The target was a family 4 glycosyl transferase from Pseudomonadota.

Target sequence: MRVLHVFKTYYPDTFGGVERTIHAIAKGAGLHDIQSDVLSLSREPIANSVEFDDHMAHKAKLDFEFASTGFSRAAVTKFKQLSAGSDIVHYHFPWPFMDLLHVLHPPGKPTVVT

Starting minibinder sequence: MSEEEAKEEGKELIREFAREFYKDLPEILEIAVEKLEKGDPDVEYALGSFARLLIDEAAKINLDVHYWAAENYDEFLEIFKKELKEVVEELKAQ

Predicted complex (target, then binder):
């Protein structure tokens, strides 16, 4: 089973409360043979993906920011790819652009929102 | 400032957001507007999130706009959708 987590920020770019929650969920899921991927934005991604323990953090380059909310063309492309390869998509709030990601490429599989 | 002046400033804030969005993500905004014109409820929800984002941003730059839009949310949302469509049409024609 594969779960895609979606949030505007993640390790190692930021270390906030939502990021810690995503990381804890992904690590706990790994103990039950559930693979986790995390899609988030990065201003200057060094690599397309970063490994954290037993899950992957995929980075999309931030194109512009408005009212502390990031927007990204690469996030649209990566979301399509990663959601197609997953069994569940887990959206983490808040990230208004994420609502548009869902509209552009409805996953066609179970979704979770927190 | 008057209610009509706050409304006009709110329209300009929406248009500035739409132009910035279109500059970097033109195809994405065009698809969103197309779905909006077809009455897609999921895109209407997503655009509502953007409208609320602009209300929050207004508090940092023009409190009269912020209060008017917050107190008249349904009207602001309709203006948001209209101005977004108009900006996309204008920029596509260039």

All structures and changes in binding described here were predicted by computation, and none was measured.

## Round 1: position 17

The p.Phe17Leu variant's predicted grip on the target was looser than that of the parent sequence, the best design so far. In binder helix 1, Phe17 had lain against target Phe66 and Phe71, whereas leucine reached only Phe66. Binder Ser49 and Phe50 also lost some packing, suggesting that the shorter, branched side chain unsettled its surroundings. The edit was dropped.

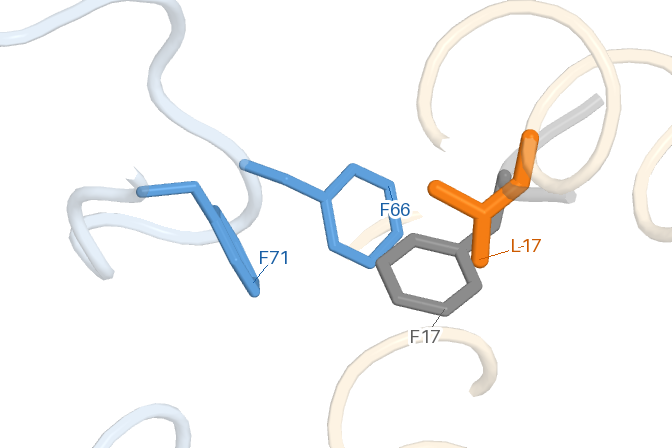
The p.Phe17Leu edit, with the old side chain in gray, the new one in orange, and target Phe66 and Phe71 in blue. In every panel, a dashed line is a polar contact in that particular model; the text goes by what most predictions agree on, which may be fewer bonds.

## Round 2: positions 25 and 45

For p.Leu25Glu + p.Tyr45His, predicted affinity fell, and the parent sequence stood. Binder loop residue Leu25 had touched target Phe64, Phe71, Ser72 and Arg73, while Tyr45 in binder helix 3 met target Asp99. The variant could not be placed reliably. A charge among aromatic rings was a plausible cost, although neither edit was tested alone.

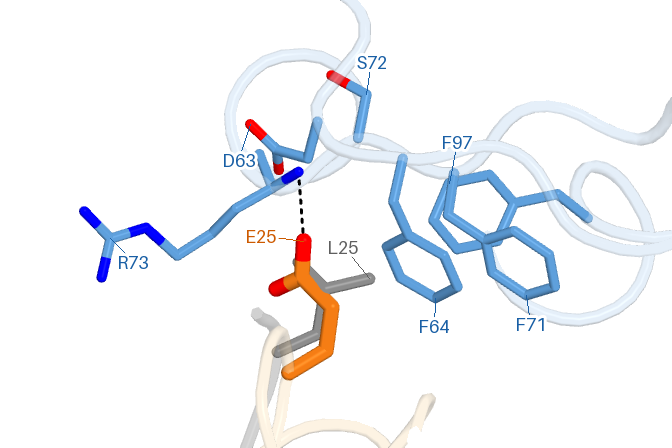
The p.Leu25Glu edit with target Phe64, Phe71 and Arg73.

## Round 3: position 28

Had p.Ile28Trp been adopted, it would have roughly matched the parent sequence in modelled binding. In binder helix 2, tryptophan kept isoleucine's contacts with target Val76 and Leu104, reached Phe97, Leu100 and Leu101, and hydrogen-bonded to His105. The salt bridge from binder Glu27 to target Arg73 disappeared, perhaps offsetting the extra packing.

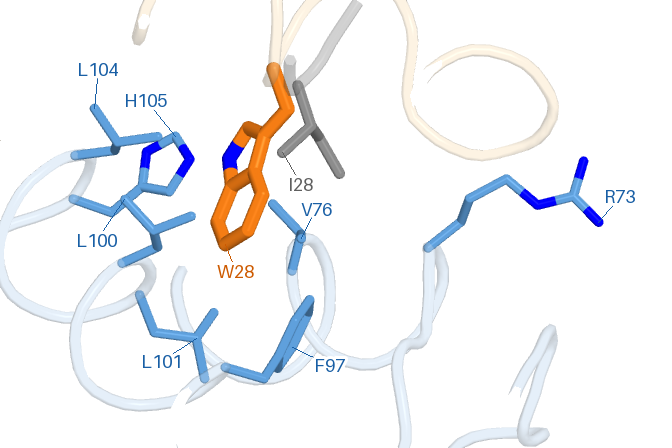
The p.Ile28Trp edit with target Val76, Leu104 and His105.

## Round 4: positions 17 and 24

The computed grip of p.Phe17Met + p.Asp24Thr was about as tight as before, and neither edit was kept. In binder helix 1, methionine held target Phe66 but not Phe71, while threonine preserved aspartate's packing against target Asp63 and Phe64 and its backbone hydrogen bond to Arg73. Losing Phe71 therefore seemed an incomplete explanation for round 1, unless other changes compensated here.

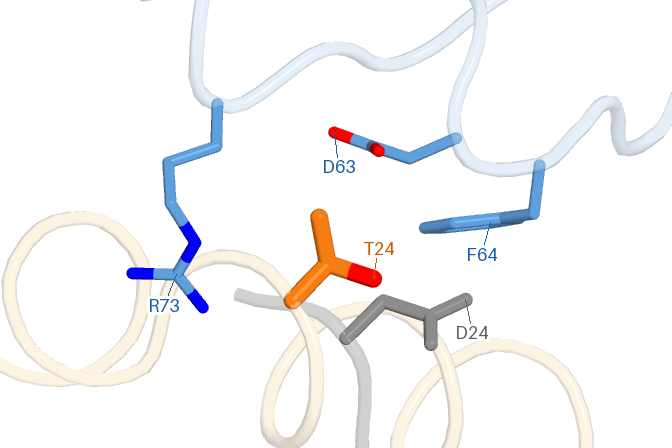
The p.Asp24Thr edit with target Asp63, Phe64 and Arg73.

## Round 5: position 21

With p.Phe21His, predicted affinity fell steeply, and the edit was rejected. Phe21 in binder helix 1 had rested against Phe64 and Phe71 on the target's strands, and the variant had no dependable bound structure. Histidine is aromatic but smaller and more polar, which probably suited this hydrophobic patch poorly.

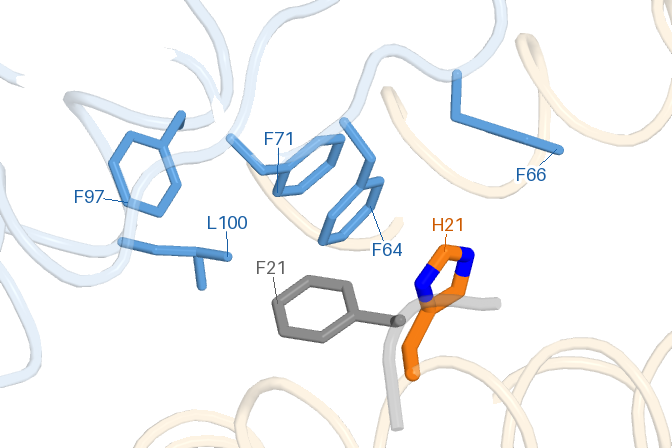
The p.Phe21His edit with target Phe64, Phe71 and Leu100.

## Round 6: position 43

With p.Val43Ala in place, the design was predicted to outperform the parent sequence, and so replaced it. Valine in binder helix 3 had pressed against target Val103, which alanine only grazed. The contacts did not explain the gain, though alanine's greater helix propensity or relief of crowding may have contributed.

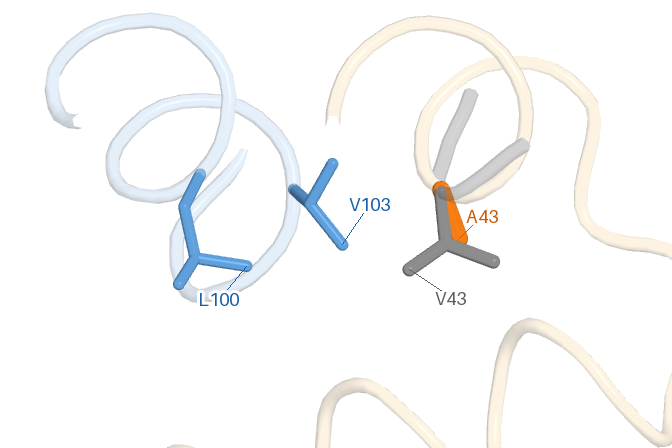
The p.Val43Ala edit with target Leu100 and Val103.

## Round 7: positions 21 and 46

The p.Phe21Lys + p.Ala46Gly variant's modelled grip was far looser, and it was discarded. Binder Phe21 had contacted target Phe64, Phe71 and Leu100, and binder Ala46 had met target Asp99. The new contacts were uncertain. Either a charge in the hydrophobic patch or a flexible glycine in binder helix 3 could have been responsible.

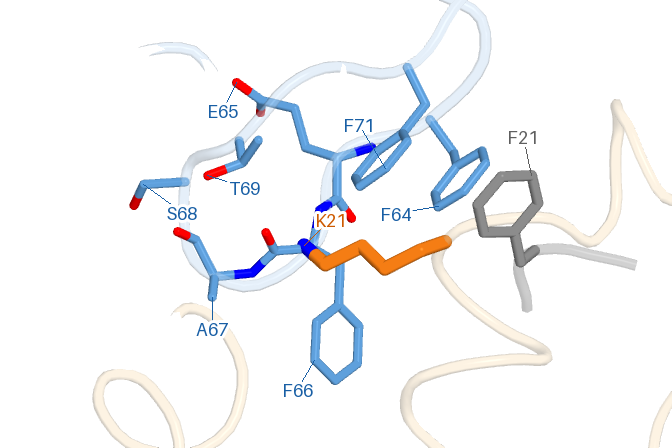
The p.Phe21Lys edit, laid onto the earlier design's pose, with target Phe64, Phe66 and Phe71.

## Round 8: positions 42 and 53

For p.Asp42Thr + p.Leu53Asp, expected affinity dropped sharply, leaving the parent sequence unchanged. In binder helix 3, Asp42 had skimmed target His102 and Val103, and Leu53 had leaned on target Ala67 and Thr69. No reliable arrangement emerged for the variant. Partly burying a carboxylate at position 53 may have been costly, but that effect was not isolated.

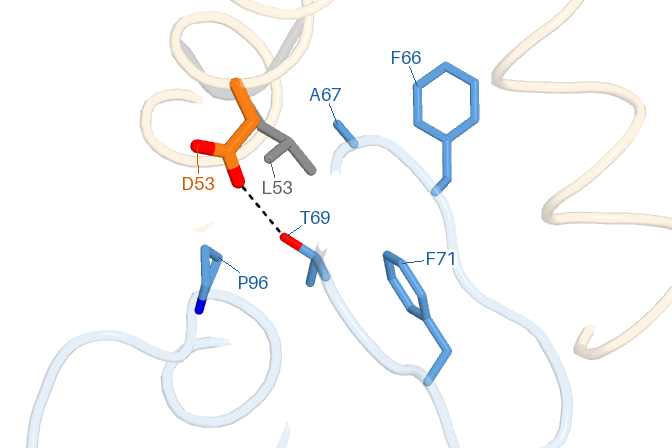
The p.Leu53Asp edit with target Ala67, Thr69 and Pro96.

## Round 9: position 53

Once p.Leu53Ala was introduced, the parent sequence was surpassed in predicted binding, and the edit was carried forward. Alanine made only glancing contact with target Ala67, Thr69 and Pro96. Elsewhere, binder Glu20, Asp42 and Tyr45 gained packing against target Phe66, His102 and Phe93, respectively, while binder Ile28 left target Val76. A small, uncharged side chain may have let the binder settle more comfortably.

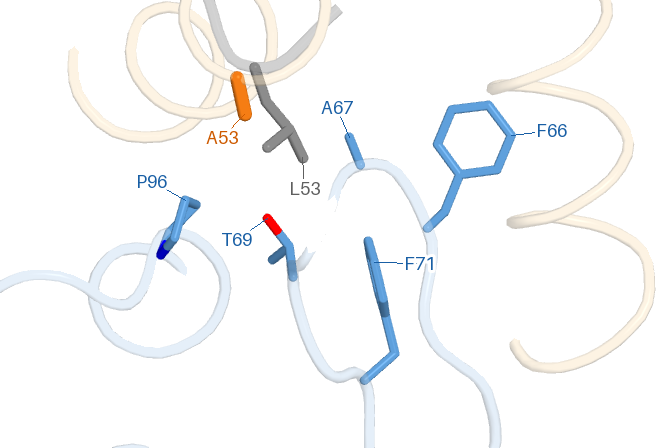
The p.Leu53Ala edit with target Ala67, Thr69 and Pro96.

## Round 10: position 60

The p.Lys60Ser variant's predicted grip was essentially unchanged, and the parent sequence remained. Lysine in binder helix 3 had hydrogen-bonded to target loop residue Ser68, whereas serine found no consistent partner. That bond apparently contributed little, as is common where water competes for polar groups.

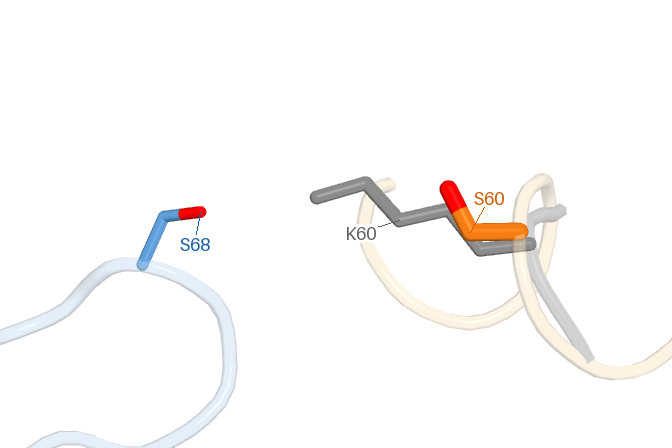
The p.Lys60Ser edit with target Ser68.

## Round 11: positions 50 and 60

For p.Phe50Tyr + p.Lys60Glu, computed affinity fell greatly, and both edits were set aside. Phe50 in binder helix 3 had nestled among target Phe71, Pro96, Phe97 and Leu100, and the variant could not be positioned with confidence. Burying a hydroxyl there was a likely penalty. The bond from binder Lys60 to target Ser68 had seemed dispensable, but reversing the charge might also have mattered.

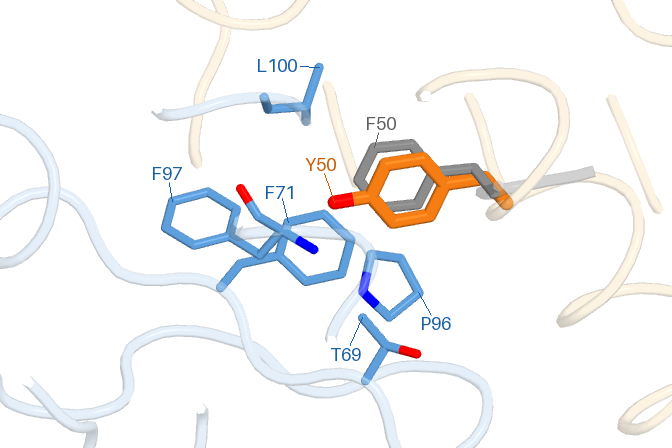
The p.Phe50Tyr edit with target Phe71, Pro96, Phe97 and Leu100.

## Round 12: position 20

Had p.Glu20Tyr gone ahead, it would have about equalled the parent sequence in predicted binding. At this site in binder helix 1, both glutamate and tyrosine lay against target Phe66. The ring found no additional partner, consistent with the level outcome.

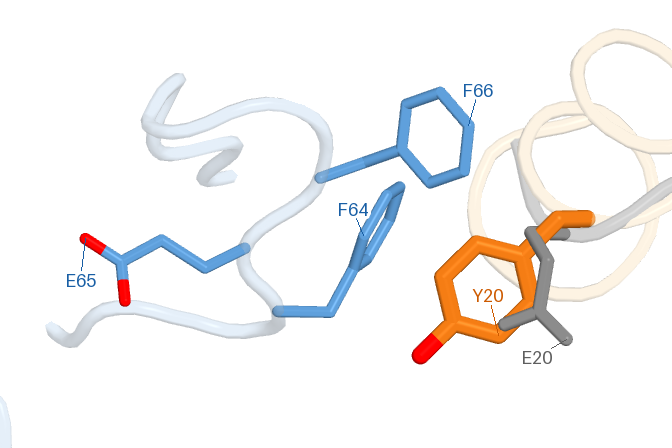
The p.Glu20Tyr edit with target Phe64, Glu65 and Phe66.

## Round 13: positions 35 and 54

The modelled grip of p.Lys35Leu + p.Leu54Ala was much looser, and the pair was rejected. In binder helix 2, Leu35 scarcely reached target Val103, against which lysine had packed. In helix 3, Ala54 still met target Phe66, but offered less nonpolar surface than leucine. Binder Tyr45 and Phe50 also lost target Phe93 and Leu100, respectively. Thinner packing may explain the decline, which could not be assigned to either edit.

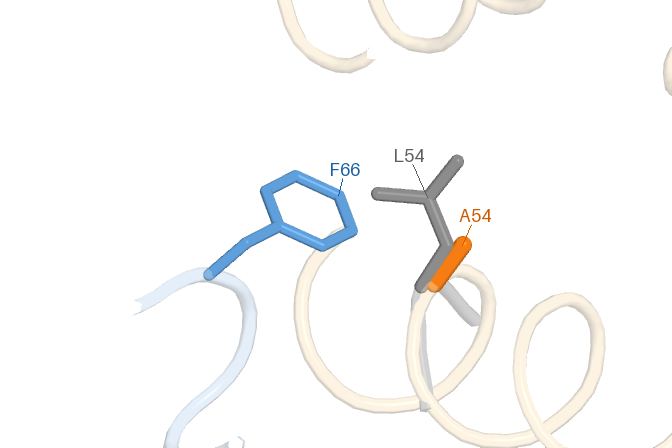
The p.Leu54Ala edit with target Phe66.

## Round 14: position 49

With p.Ser49Ala, predicted affinity fell far below that of the parent sequence, which was retained. Serine in binder helix 3 had touched target Pro96 and hydrogen-bonded to Asp99, and alanine kept only the former contact. Because the edit removed just a hydroxyl, the result pointed to that bond as an important anchor.

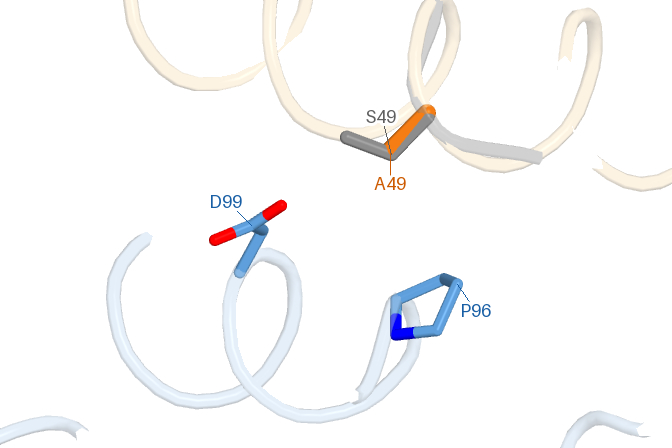
The p.Ser49Ala edit with target Pro96 and Asp99.

## Round 15: position 25

Had p.Leu25Tyr been accepted, it would have displaced a parent sequence predicted to bind far better. Leucine in the binder loop had contacted target Phe64, Phe71, Arg73 and Phe97. Tyrosine lost Phe97 and gained a hydrogen bond to target Asp63, while binder Glu20 parted from target Phe66. The site appeared to prefer a compact, nonpolar side chain.

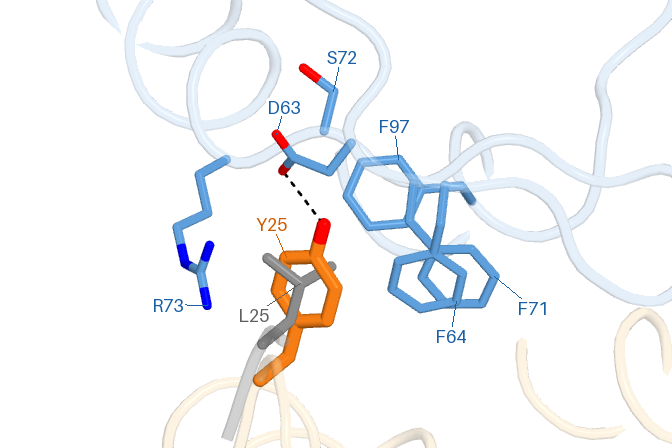
The p.Leu25Tyr edit with target Asp63, Phe64, Phe71, Arg73 and Phe97.

## Round 16: position 21

The p.Phe21Leu variant's computed grip was looser, and it was not kept. Binder Phe21 had spanned target Phe71 and Leu100, but leucine reached only Phe71. Other losses included the contact between binder Phe50 and target Phe97. The penalty was milder than with histidine, suggesting that hydrophobicity met part of the requirement and the full ring supplied the rest.

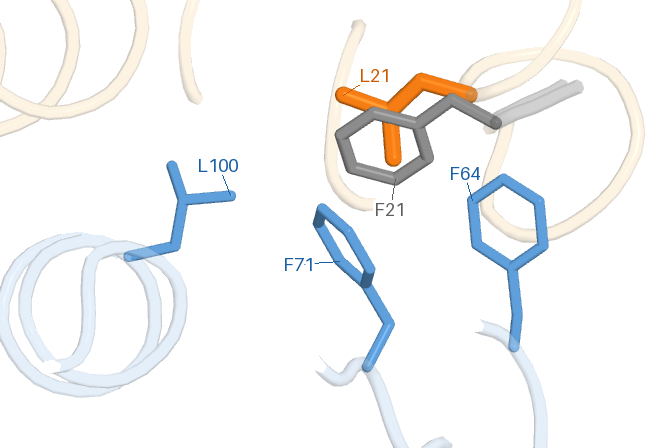
The p.Phe21Leu edit with target Phe64, Phe71 and Leu100.

## Round 17: positions 28 and 32

For p.Ile28Ala + p.Ala32Leu, predicted affinity rose greatly, and the variant became the parent sequence. In binder helix 2, Ile28 had covered target Leu100 and Leu104, with Ala32 only brushing Leu100. Afterwards, Ala28 retained Leu104 and Leu32 took over Leu100. Binder Leu13 and Glu16 reached target Phe66, and binder Lys35 hydrogen-bonded to the backbone of target Val103. Target Arg73 lost its hydrogen bond to the backbone of binder Asp24 and its salt bridge to Glu27. Moving bulk one helical turn may have improved the fit, although neither edit was assessed separately.

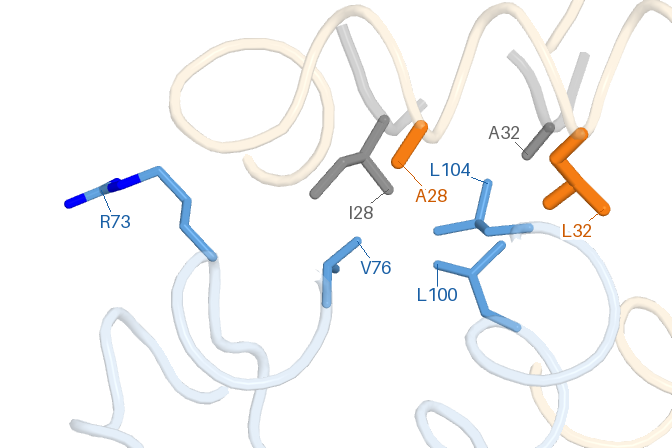
The p.Ile28Ala + p.Ala32Leu edits with target Arg73, Val76, Leu100 and Leu104.

## Round 18: position 46

Had p.Ala46Asn been retained, it would have roughly matched the parent sequence in expected binding. In binder helix 3, asparagine kept alanine's contact with target Asp99, added Leu100 and Val103, and hydrogen-bonded to the backbone of Pro96 and Leu100. However, binder Leu25 and Phe50 both lost target Phe97. This, with the cost of desolvating an amide, may have cancelled the gains.

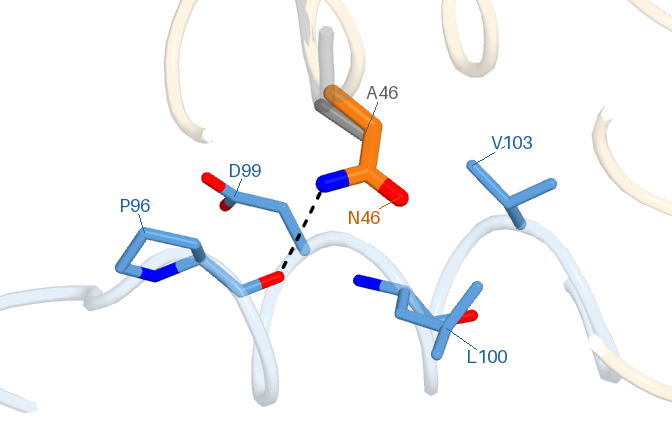
The p.Ala46Asn edit with target Pro96, Asp99, Leu100 and Val103.

## Round 19: position 49

The p.Ser49Trp variant's predicted grip was far looser, and it was rejected. Tryptophan kept serine's contact with target Pro96 and added Phe93, but forfeited the hydrogen bond to Asp99. Binder Lys60 also lost its bond to target Ser68. Since small and large replacements fared similarly, the missing hydroxyl was the simplest explanation.

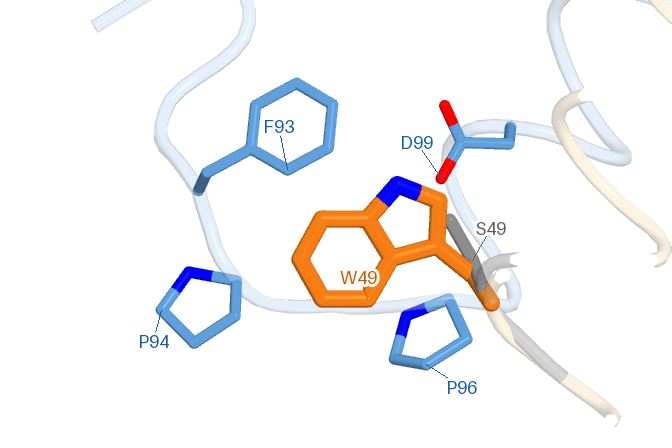
The p.Ser49Trp edit with target Phe93, Pro96 and Asp99.

## The resulting design

The best design carried p.Ile28Ala + p.Ala32Leu + p.Val43Ala + p.Leu53Ala and was predicted to bind far better than the starting minibinder.

Final sequence: MSEEEAKEEGKELIREFAREFYKDLPEALEILVEKLEKGDPDAEYALGSFARALIDEAAKINLDVHYWAAENYDEFLEIFKKELKEVVEELKAQ

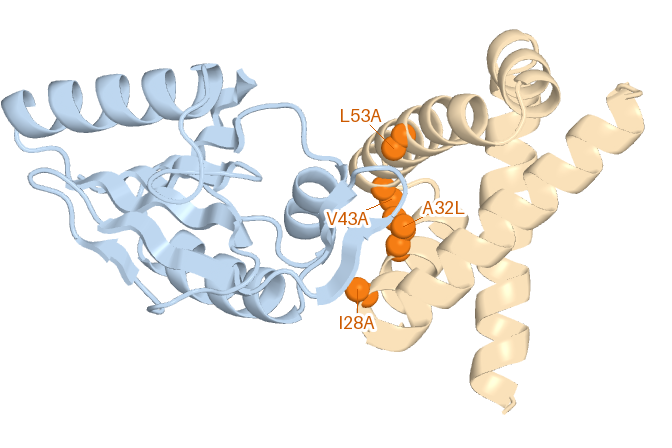
The final complex, with the target in pale blue, the binder in pale orange, and side chains that differ from the start as orange spheres.

The predictions favored a hydrophobic binder face covering target Phe66, Phe71, Pro96, Phe97 and Leu100. On the binder, this meant phenylalanine at position 21, leucine at 25, and phenylalanine rather than leucine at 17. Paired edits gave less direct support to Phe50 and Leu54. The clearest polar requirement was binder Ser49, hydrogen-bonded to target Asp99. Around these anchors, the predictions preferred alanine at binder positions 43 and 53, and Ala28 together with Leu32 facing target Leu104 and Leu100.

Larger side chains at binder positions 20, 28 and 46 brought no predicted benefit, even when they added contacts. Overall, the predictions favored keeping charged and polar groups out of the hydrophobic patch, and avoiding both the trimming of its aromatic anchors and the exchange of the Ser49 hydroxyl for extra packing.